Mutating an antibody against an archaeal FAD-binding domain

The starting design was an antibody Fv, modelled with its heavy-chain and light-chain variable domains lying across the strands and adjoining loops of its target. That target was the FR-type FAD-binding domain of the probable dihydroorotate dehydrogenase B (NAD+) electron transfer subunit from Methanocaldococcus jannaschii. All structures and binding effects here were computed, not measured. Residues are numbered sequentially along each chain.

Target: EKPVICRIKEIIEESPTVKTFVVDKDFDFKPGQFAMLWLPGVDEKPFGFSSKNSFSVARVGEFTKKMHELKEGDIIGVRGPYGTYFEP

Starting design: VH: EVKLHQSGAELVNPGASVKISCKAPGYTSTNRIIEWVKQRPGHGLEWIGEININKGKTNYNEKFKDKATFTADTSSNTAYMQLSSLTSDDSAVYYCAKLKFFYWGQGTTVTVSS VL: DIELTQSPSSMYASLGERVTITCKASQDISENLNWFQQKPGKSPKTLIYHSNVLEDGVPSRFSGSGSGQDYSLIISSLEFEDMGIYYCLQNLKTPYTFGGGTKLELK

Predicted structure:
Amino acid sequence: EKPVICRIKEIIEESPTVKTFVVDKDFDFKPGQFAMLWLPGVDEKPFGFSSKNSFSVARVGEFTKKMHELKEGDIIGVRGPYGTYFEP
Amino acid sequence: EVKLHQSGAELVNPGASVKISCKAPGYTSTNRIIEWVKQRPGHGLEWIGEININKGKTNYNEKFKDKATFTADTSSNTAYMQLSSLTSDDSAVYYCAKLKFFYWGQGTTVTVSS
Amino acid sequence: DIELTQSPSSMYASLGERVTITCKASQDISENLNWFQQKPGKSPKTLIYHSNVLEDGVPSRFSGSGSGQDYSLIISSLEFEDMGIYYCLQNLKTPYTFGGGTKLELK
Repeated sequence: EKPVICRIKEIIEESPTVKTFVVDKDFDFKPGQFAMLWLPGVDEKPFGFSSKNSFSVARVGEFTKKMHELKEGDIIGVRGPYGTYFEP
Repeated sequence: EVKLHQSGAELVNPGASVKISCKAPGYTSTNRIIEWVKQRPGHGLEWIGEININKGKTNYNEKFKDKATFTADTSSNTAYMQLSSLTSDDSAVYYCAKLKFFYWGQGTTVTVSS
Repeated sequence: DIELTQSPSSMYASLGERVTITCKASQDISENLNWFQQKPGKSPKTLIYHSNVLEDGVPSRFSGSGSGQDYSLIISSLEFEDMGIYYCLQNLKTPYTFGGGTKLELK
């Protein structure tokens, strides 16, 4: 499945080690689902949705360190939503 | 929704300098990049360079490195471009842009009198 | 520097006509190609980014295609509001460069 190409609209620094990346595409996710975030030429890792168009990323390894180097206007790929979800 | 507001039109003498501002209101973000673009009739659009408002890091198009100087005021979320040693070739509309050209300012017309 | 050659430089077209504007890069830019529309007295407006991704709020009659060095902007059925100047831009590497523009006028 091809990732959806998204532009980063905003990067919010939640803490010294956590950033939230807001993209220009909405995803119809359900609580408990995740997406694969793709950095072209680098790697792809799973992250939970923070909203229909945002992902919160803790800086803990090589992939997330590269995520934290992104700037507004940069491109990432998003595949999903995936995974089991909760029904109320 | 995000609006870039540029300073007003300038009429200036040859050899003078002018400083154009570009204010980007909104939430605090990191790695906020402002692009600067020149547009002259018959010459299309030319990228002058960019500045990271948060870090002050600049990247200039070599063609404009001796013409343009970028600065920023992080607290007011404002970028500035100073154009020096003005000639008639500098008469143009200058734009700032954000998100790799997704949002554009309204433009600032600079006219260098002859 | 990556040079973009945009064609045609100007054209006349009728309402309802399919319009194609091309942009050729001097080297492979790996789909880092964007399209803008500029109306008289207005700032440029982004239509398409990453070769073929339509910006929100842009009518679906606009589309983009291409890869490598060769890219196209297509208007499937021209409307009056589509008159203006169209530019391509590569944002693969600095200095970012624009095509020379295509002025689209009503026939």

In heavy-chain CDR-H1, Thr30 made a backbone hydrogen bond with target Ile11. In CDR-H3, Leu99 lay against target Lys9, Glu72 and Gly73, and Lys100 formed a salt bridge with target Asp74. Heavy-chain Phe102 and light-chain Tyr49 and Glu55 gathered around target Arg7, while light-chain His50 and Val53 covered target Ile5.

The first mutant, heavy-chain Y27L/I33T with light-chain L54M, was predicted to be a weaker binder than the start. The original residues, two in CDR-H1 and one in CDR-L2, only grazed target Glu10, Lys71 and Lys25, respectively. The mutant could not be placed reliably, so contacts offered no explanation.

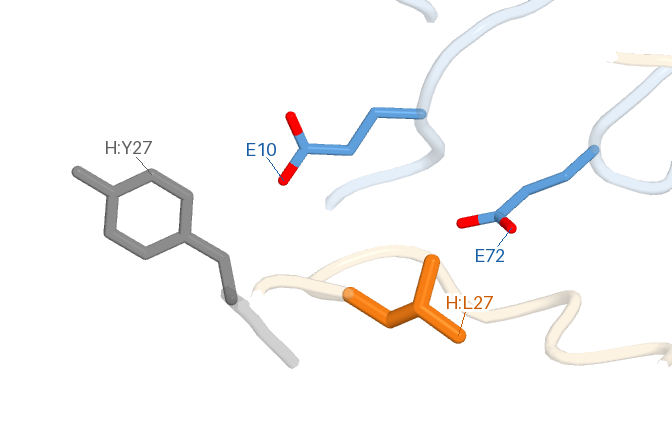
Heavy-chain Y27L, overlaid on the earlier pose near target Glu10 and Glu72, with the old side chain gray, the new one orange and target residues blue. Dashes in these pictures mark polar contacts in a single prediction; the description keeps to bonds found in a majority of the models.

With heavy-chain F101L and light-chain Y49F/L92K, the modelled complex seemed more tightly bound, and this became the running best. Framework residue Phe49 still rested on target Arg7 and Ile75 but, lacking a hydroxyl, lost the hydrogen bonds to Asp24 and Lys25. The two CDR3 positions made no lasting target contact before or after. The contacts did not explain the gain, and no single mutation could be credited.

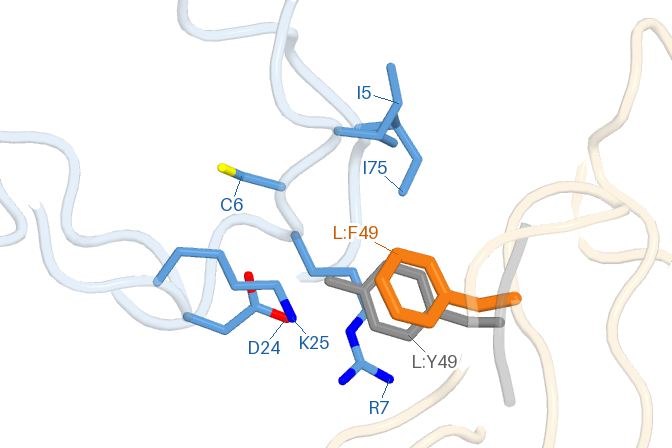
Light-chain Y49F beside target Arg7, Asp24, Lys25 and Ile75.

For heavy-chain F102G, the computed verdict was improved binding, and the mutation was kept. The CDR-H3 phenylalanine had pressed against target Arg7, whereas glycine hardly reached it. Removing the ring may have relieved crowding around the arginine or let the loop settle differently.

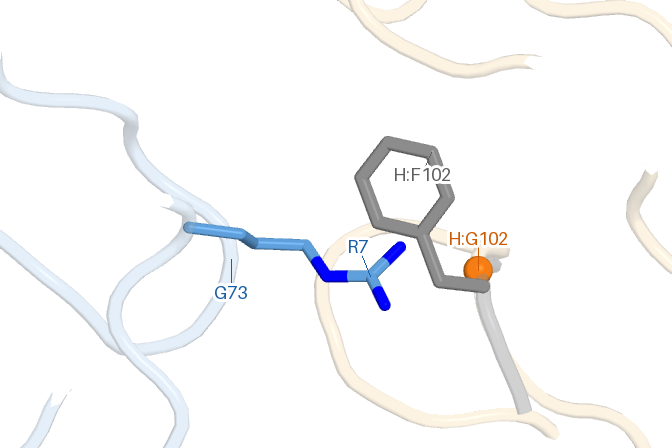
Heavy-chain F102G near target Arg7 and Gly73.

Introducing heavy-chain L99D/G102R with light-chain L54I was predicted to lower binding sharply. No dependable pose emerged. Aspartate replaced a leucine that had packed beside acidic target Glu72, and arginine added bulk and positive charge near target Arg7. Either could have been costly, but their effects could not be separated from each other or from the peripheral L54I.

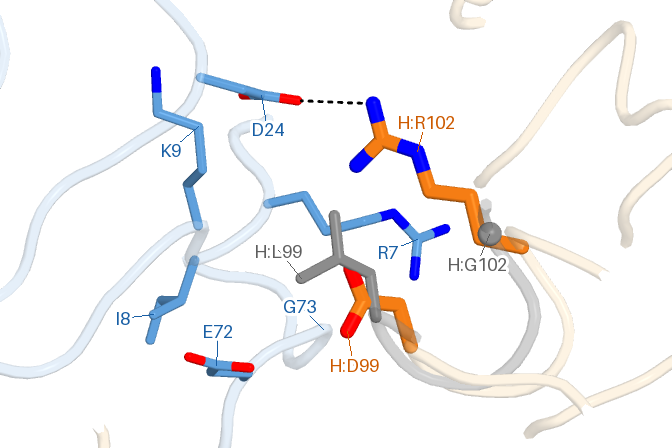
Heavy-chain L99D/G102R with target Arg7, Lys9, Glu72 and Gly73.

Carrying heavy-chain L99I/K100P and light-chain F49V, the antibody was expected to bind far less readily. Ile99 gave up leucine's packing and merely brushed target Lys71, Pro100 could not form the salt bridge to target Asp74, and Val49 kept target Arg7 but lost Ile75. The pose shifted, breaking the backbone bond to target Ile11 and uncovering Ile5. New salt bridges to target Lys71 and Glu72 and backbone bonds to Arg7 apparently did not compensate.

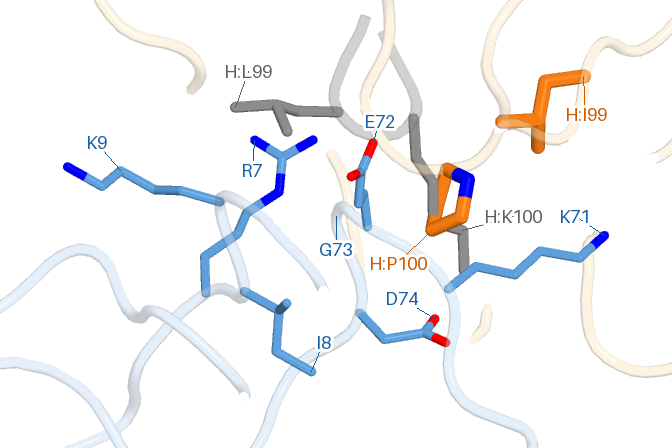
Heavy-chain L99I/K100P with target Arg7, Lys71, Gly73 and Asp74.

Against the running best, heavy-chain R32Q was predicted to be about as good a binder, and it was not adopted. The CDR-H1 arginine had only skimmed target Glu10 and Glu72, and glutamine skimmed Glu72 alone. Heavy-chain Lys98 gained a salt bridge to Glu72, perhaps making up for the lost charge.

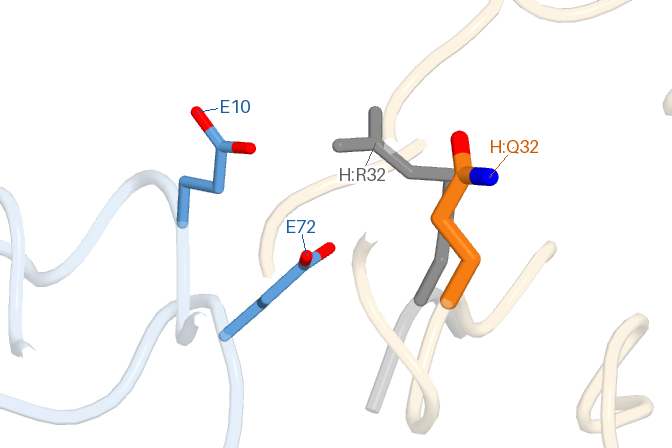
Heavy-chain R32Q near target Glu10 and Glu72.

With heavy-chain T28R/N31E/K57E, the computed complex seemed tighter, giving a new running best. Two glancing CDR-H1 contacts became firm: Arg28 lay along target Ile12, and Glu31 packed on target Ile11 while pairing with Lys19. Long charged side chains can offer both a nonpolar stem and an ionic tip. Position 57, in CDR-H2, stayed clear of the target. The mutant did not show which change mattered.

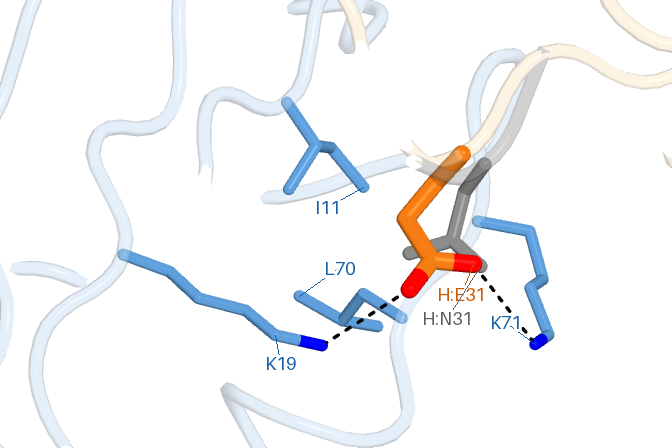
Heavy-chain N31E with target Ile11, Lys19 and Lys71.

For light-chain F49L, the prediction was impaired binding. Leucine still met target Arg7 but no longer packed on Ile75, suggesting that a broad aromatic ring was needed to span both.

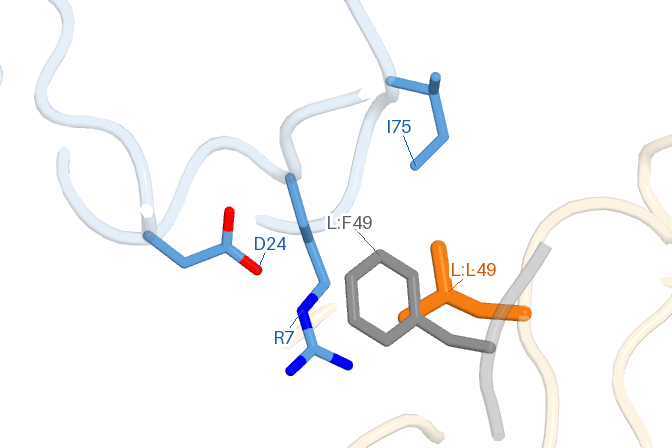
Light-chain F49L beside target Arg7 and Ile75.

Introducing heavy-chain G102D lowered predicted binding greatly. Although opposite in charge to target Arg7, aspartate touched it as lightly as glycine had and formed no salt bridge. Heavy-chain Leu99 lost its packing on target Lys9 and Glu72, while Leu101 gained contact with Arg7 and Gly73, and Lys98 paired with Glu72. Together with the phenylalanine result, this suggested that CDR-H3 sat best with no side chain at 102.

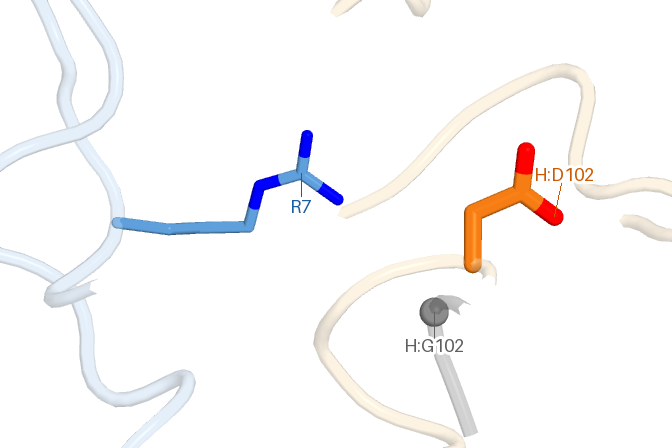
Heavy-chain G102D near target Arg7.

Given heavy-chain G26K/N52T and light-chain F49V, the antibody was expected to bind less readily. Neither heavy-chain position engaged the target before or after. The small valine lost target Ile75 and scarcely reached Arg7, which fitted the leucine result, although it was not tested alone.

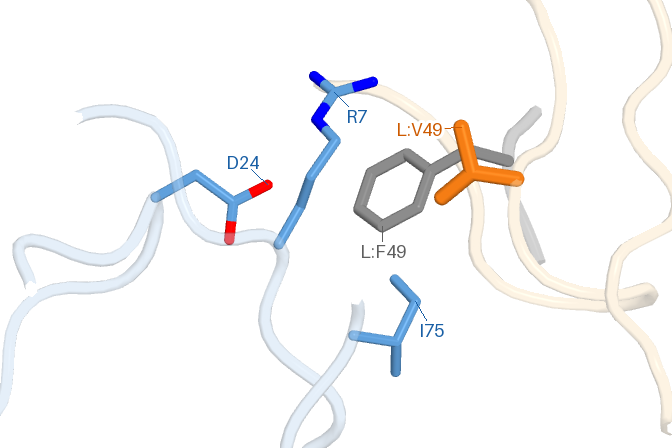
Light-chain F49V beside target Arg7 and Ile75.

Light-chain F49Y was predicted to be a stronger binder than the running best, and took its place. Tyrosine kept the ring against target Arg7 and Ile75 and restored the hydrogen bonds to Asp24 and Lys25. The earlier gain that included Y49F had therefore probably come from its companion mutations.

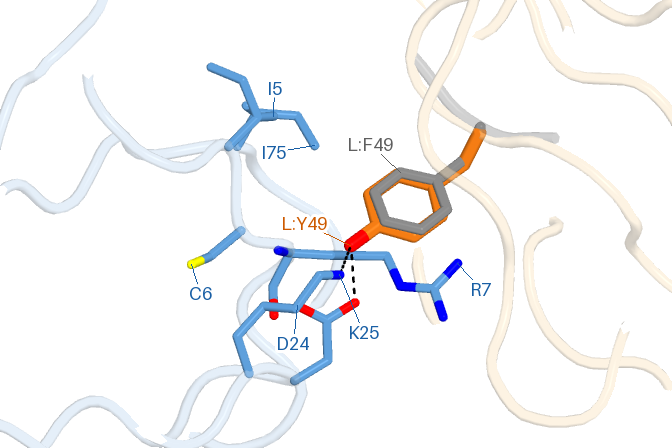
Light-chain F49Y with target Arg7, Asp24, Lys25 and Ile75.

With light-chain E55D, the modelled complex seemed much more loosely bound. The CDR-L2 salt bridge to target Arg7 survived, and a close approach to like-charged Asp24 disappeared. Across the interface, however, heavy-chain Arg28, Thr30 and Glu31 lost contacts with target Ile12, Glu13 and Lys19, respectively. Holding Arg7 with a side chain one carbon shorter may have pulled the antibody out of alignment.

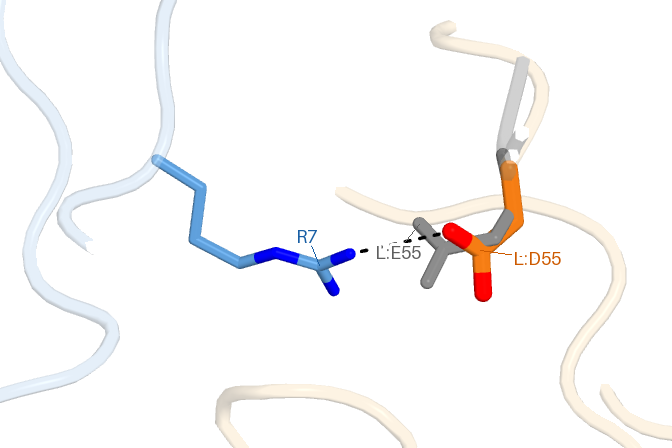
Light-chain E55D beside target Arg7.

For heavy-chain R32Q with light-chain Y49F/N91V, the computed verdict was poorer binding. Gln32 settled against target Glu72 and heavy-chain Tyr103 hydrogen-bonded to target Arg7, but heavy-chain Leu99 lost a contact it had been making with Arg7. Position 91, in CDR-L3, stayed off the target. The loss of Tyr49's hydrogen bonds was the likeliest cause, since R32Q alone had been roughly neutral.

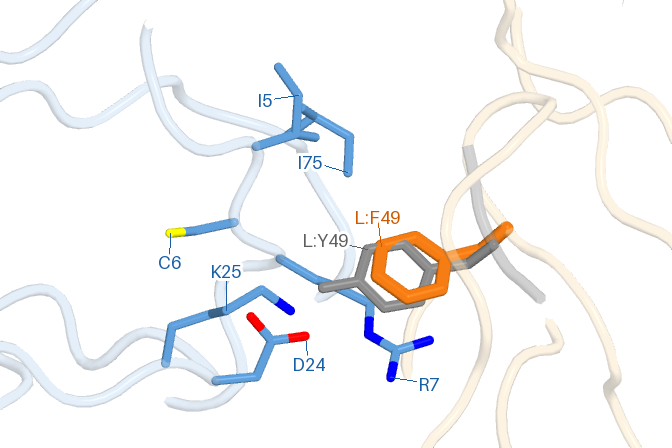
Light-chain Y49F with target Arg7, Asp24 and Lys25.

Introducing heavy-chain E31N left predicted binding essentially intact, and the running best was retained. Glutamate had by then been packing on target Ile11 and bridging to both Lys19 and Lys71, whereas asparagine made only faint contacts. Those salt bridges apparently added little, perhaps because exposed charges are nearly as well satisfied by water. The earlier triple mutant may thus have owed more to T28R or K57E.

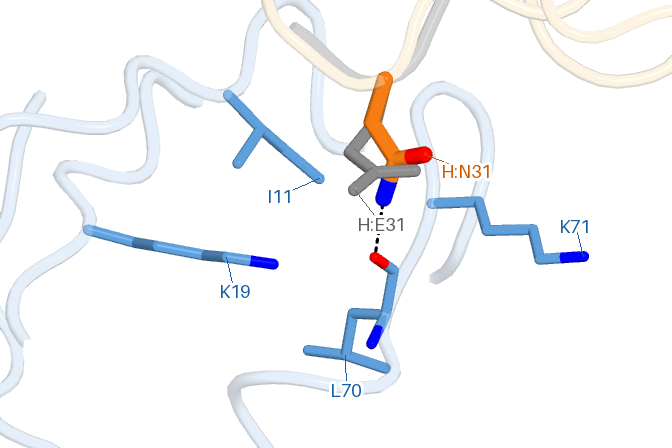
Heavy-chain E31N near target Ile11, Lys19 and Lys71.

Bearing heavy-chain R32Q and light-chain Y49F/S51A, the antibody was expected to bind less readily. Gln32, like arginine, only grazed target Glu72, and CDR-L2 position 51 made no stable contact. Phe49 again lacked the bonds to target Asp24 and Lys25, and heavy-chain Thr30, Glu31 and Leu99 lost contacts with target Glu13, Lys71 and Arg7. The result again pointed to the hydroxyl, without isolating it.

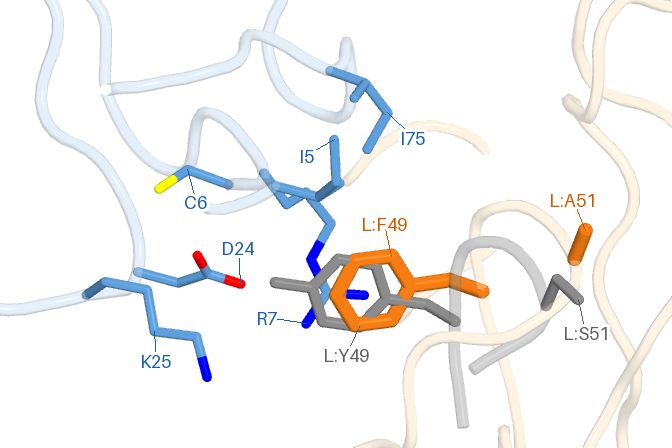
Light-chain Y49F/S51A near target Ile5, Arg7, Asp24 and Lys25.

The best design overall carried heavy-chain T28R/N31E/K57E/F101L/F102G and light-chain L92K, with Tyr49 restored. It was predicted to bind far better than the start, and its interface was modelled with moderate confidence.

Final design: VH: EVKLHQSGAELVNPGASVKISCKAPGYRSTERIIEWVKQRPGHGLEWIGEININKGETNYNEKFKDKATFTADTSSNTAYMQLSSLTSDDSAVYYCAKLKLGYWGQGTTVTVSS VL: DIELTQSPSSMYASLGERVTITCKASQDISENLNWFQQKPGKSPKTLIYHSNVLEDGVPSRFSGSGSGQDYSLIISSLEFEDMGIYYCLQNKKTPYTFGGGTKLELK

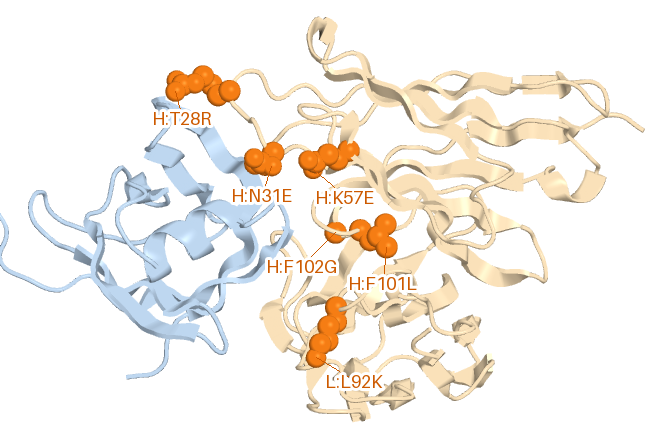
The final complex, with the target pale blue, the antibody pale orange and side chains that differ from the start as orange spheres.

For this target, the predictions favored two light-chain residues around Arg7: a tyrosine at 49, spanning to Ile75 and hydrogen-bonding to Asp24 and Lys25, and a full-length glutamate at 55. Light-chain His50 and Val53 covered target Ile5 but were never varied. In the heavy chain, the favored arrangement had nonpolar Leu99 over target Lys9, Glu72 and Gly73, positively charged Lys100 against Asp74, and glycine at 102, although 99 and 100 were changed only in combination. CDR-H1 held the other end, with Thr30 bonded to the backbone of target Ile11 and Arg28 reaching Ile12 and Glu14, while positions 31 and 32 tolerated neutral amides. The predictions argued against aliphatic residues at light-chain 49, a shorter acid at light-chain 55, and bulk or charge at heavy-chain 102.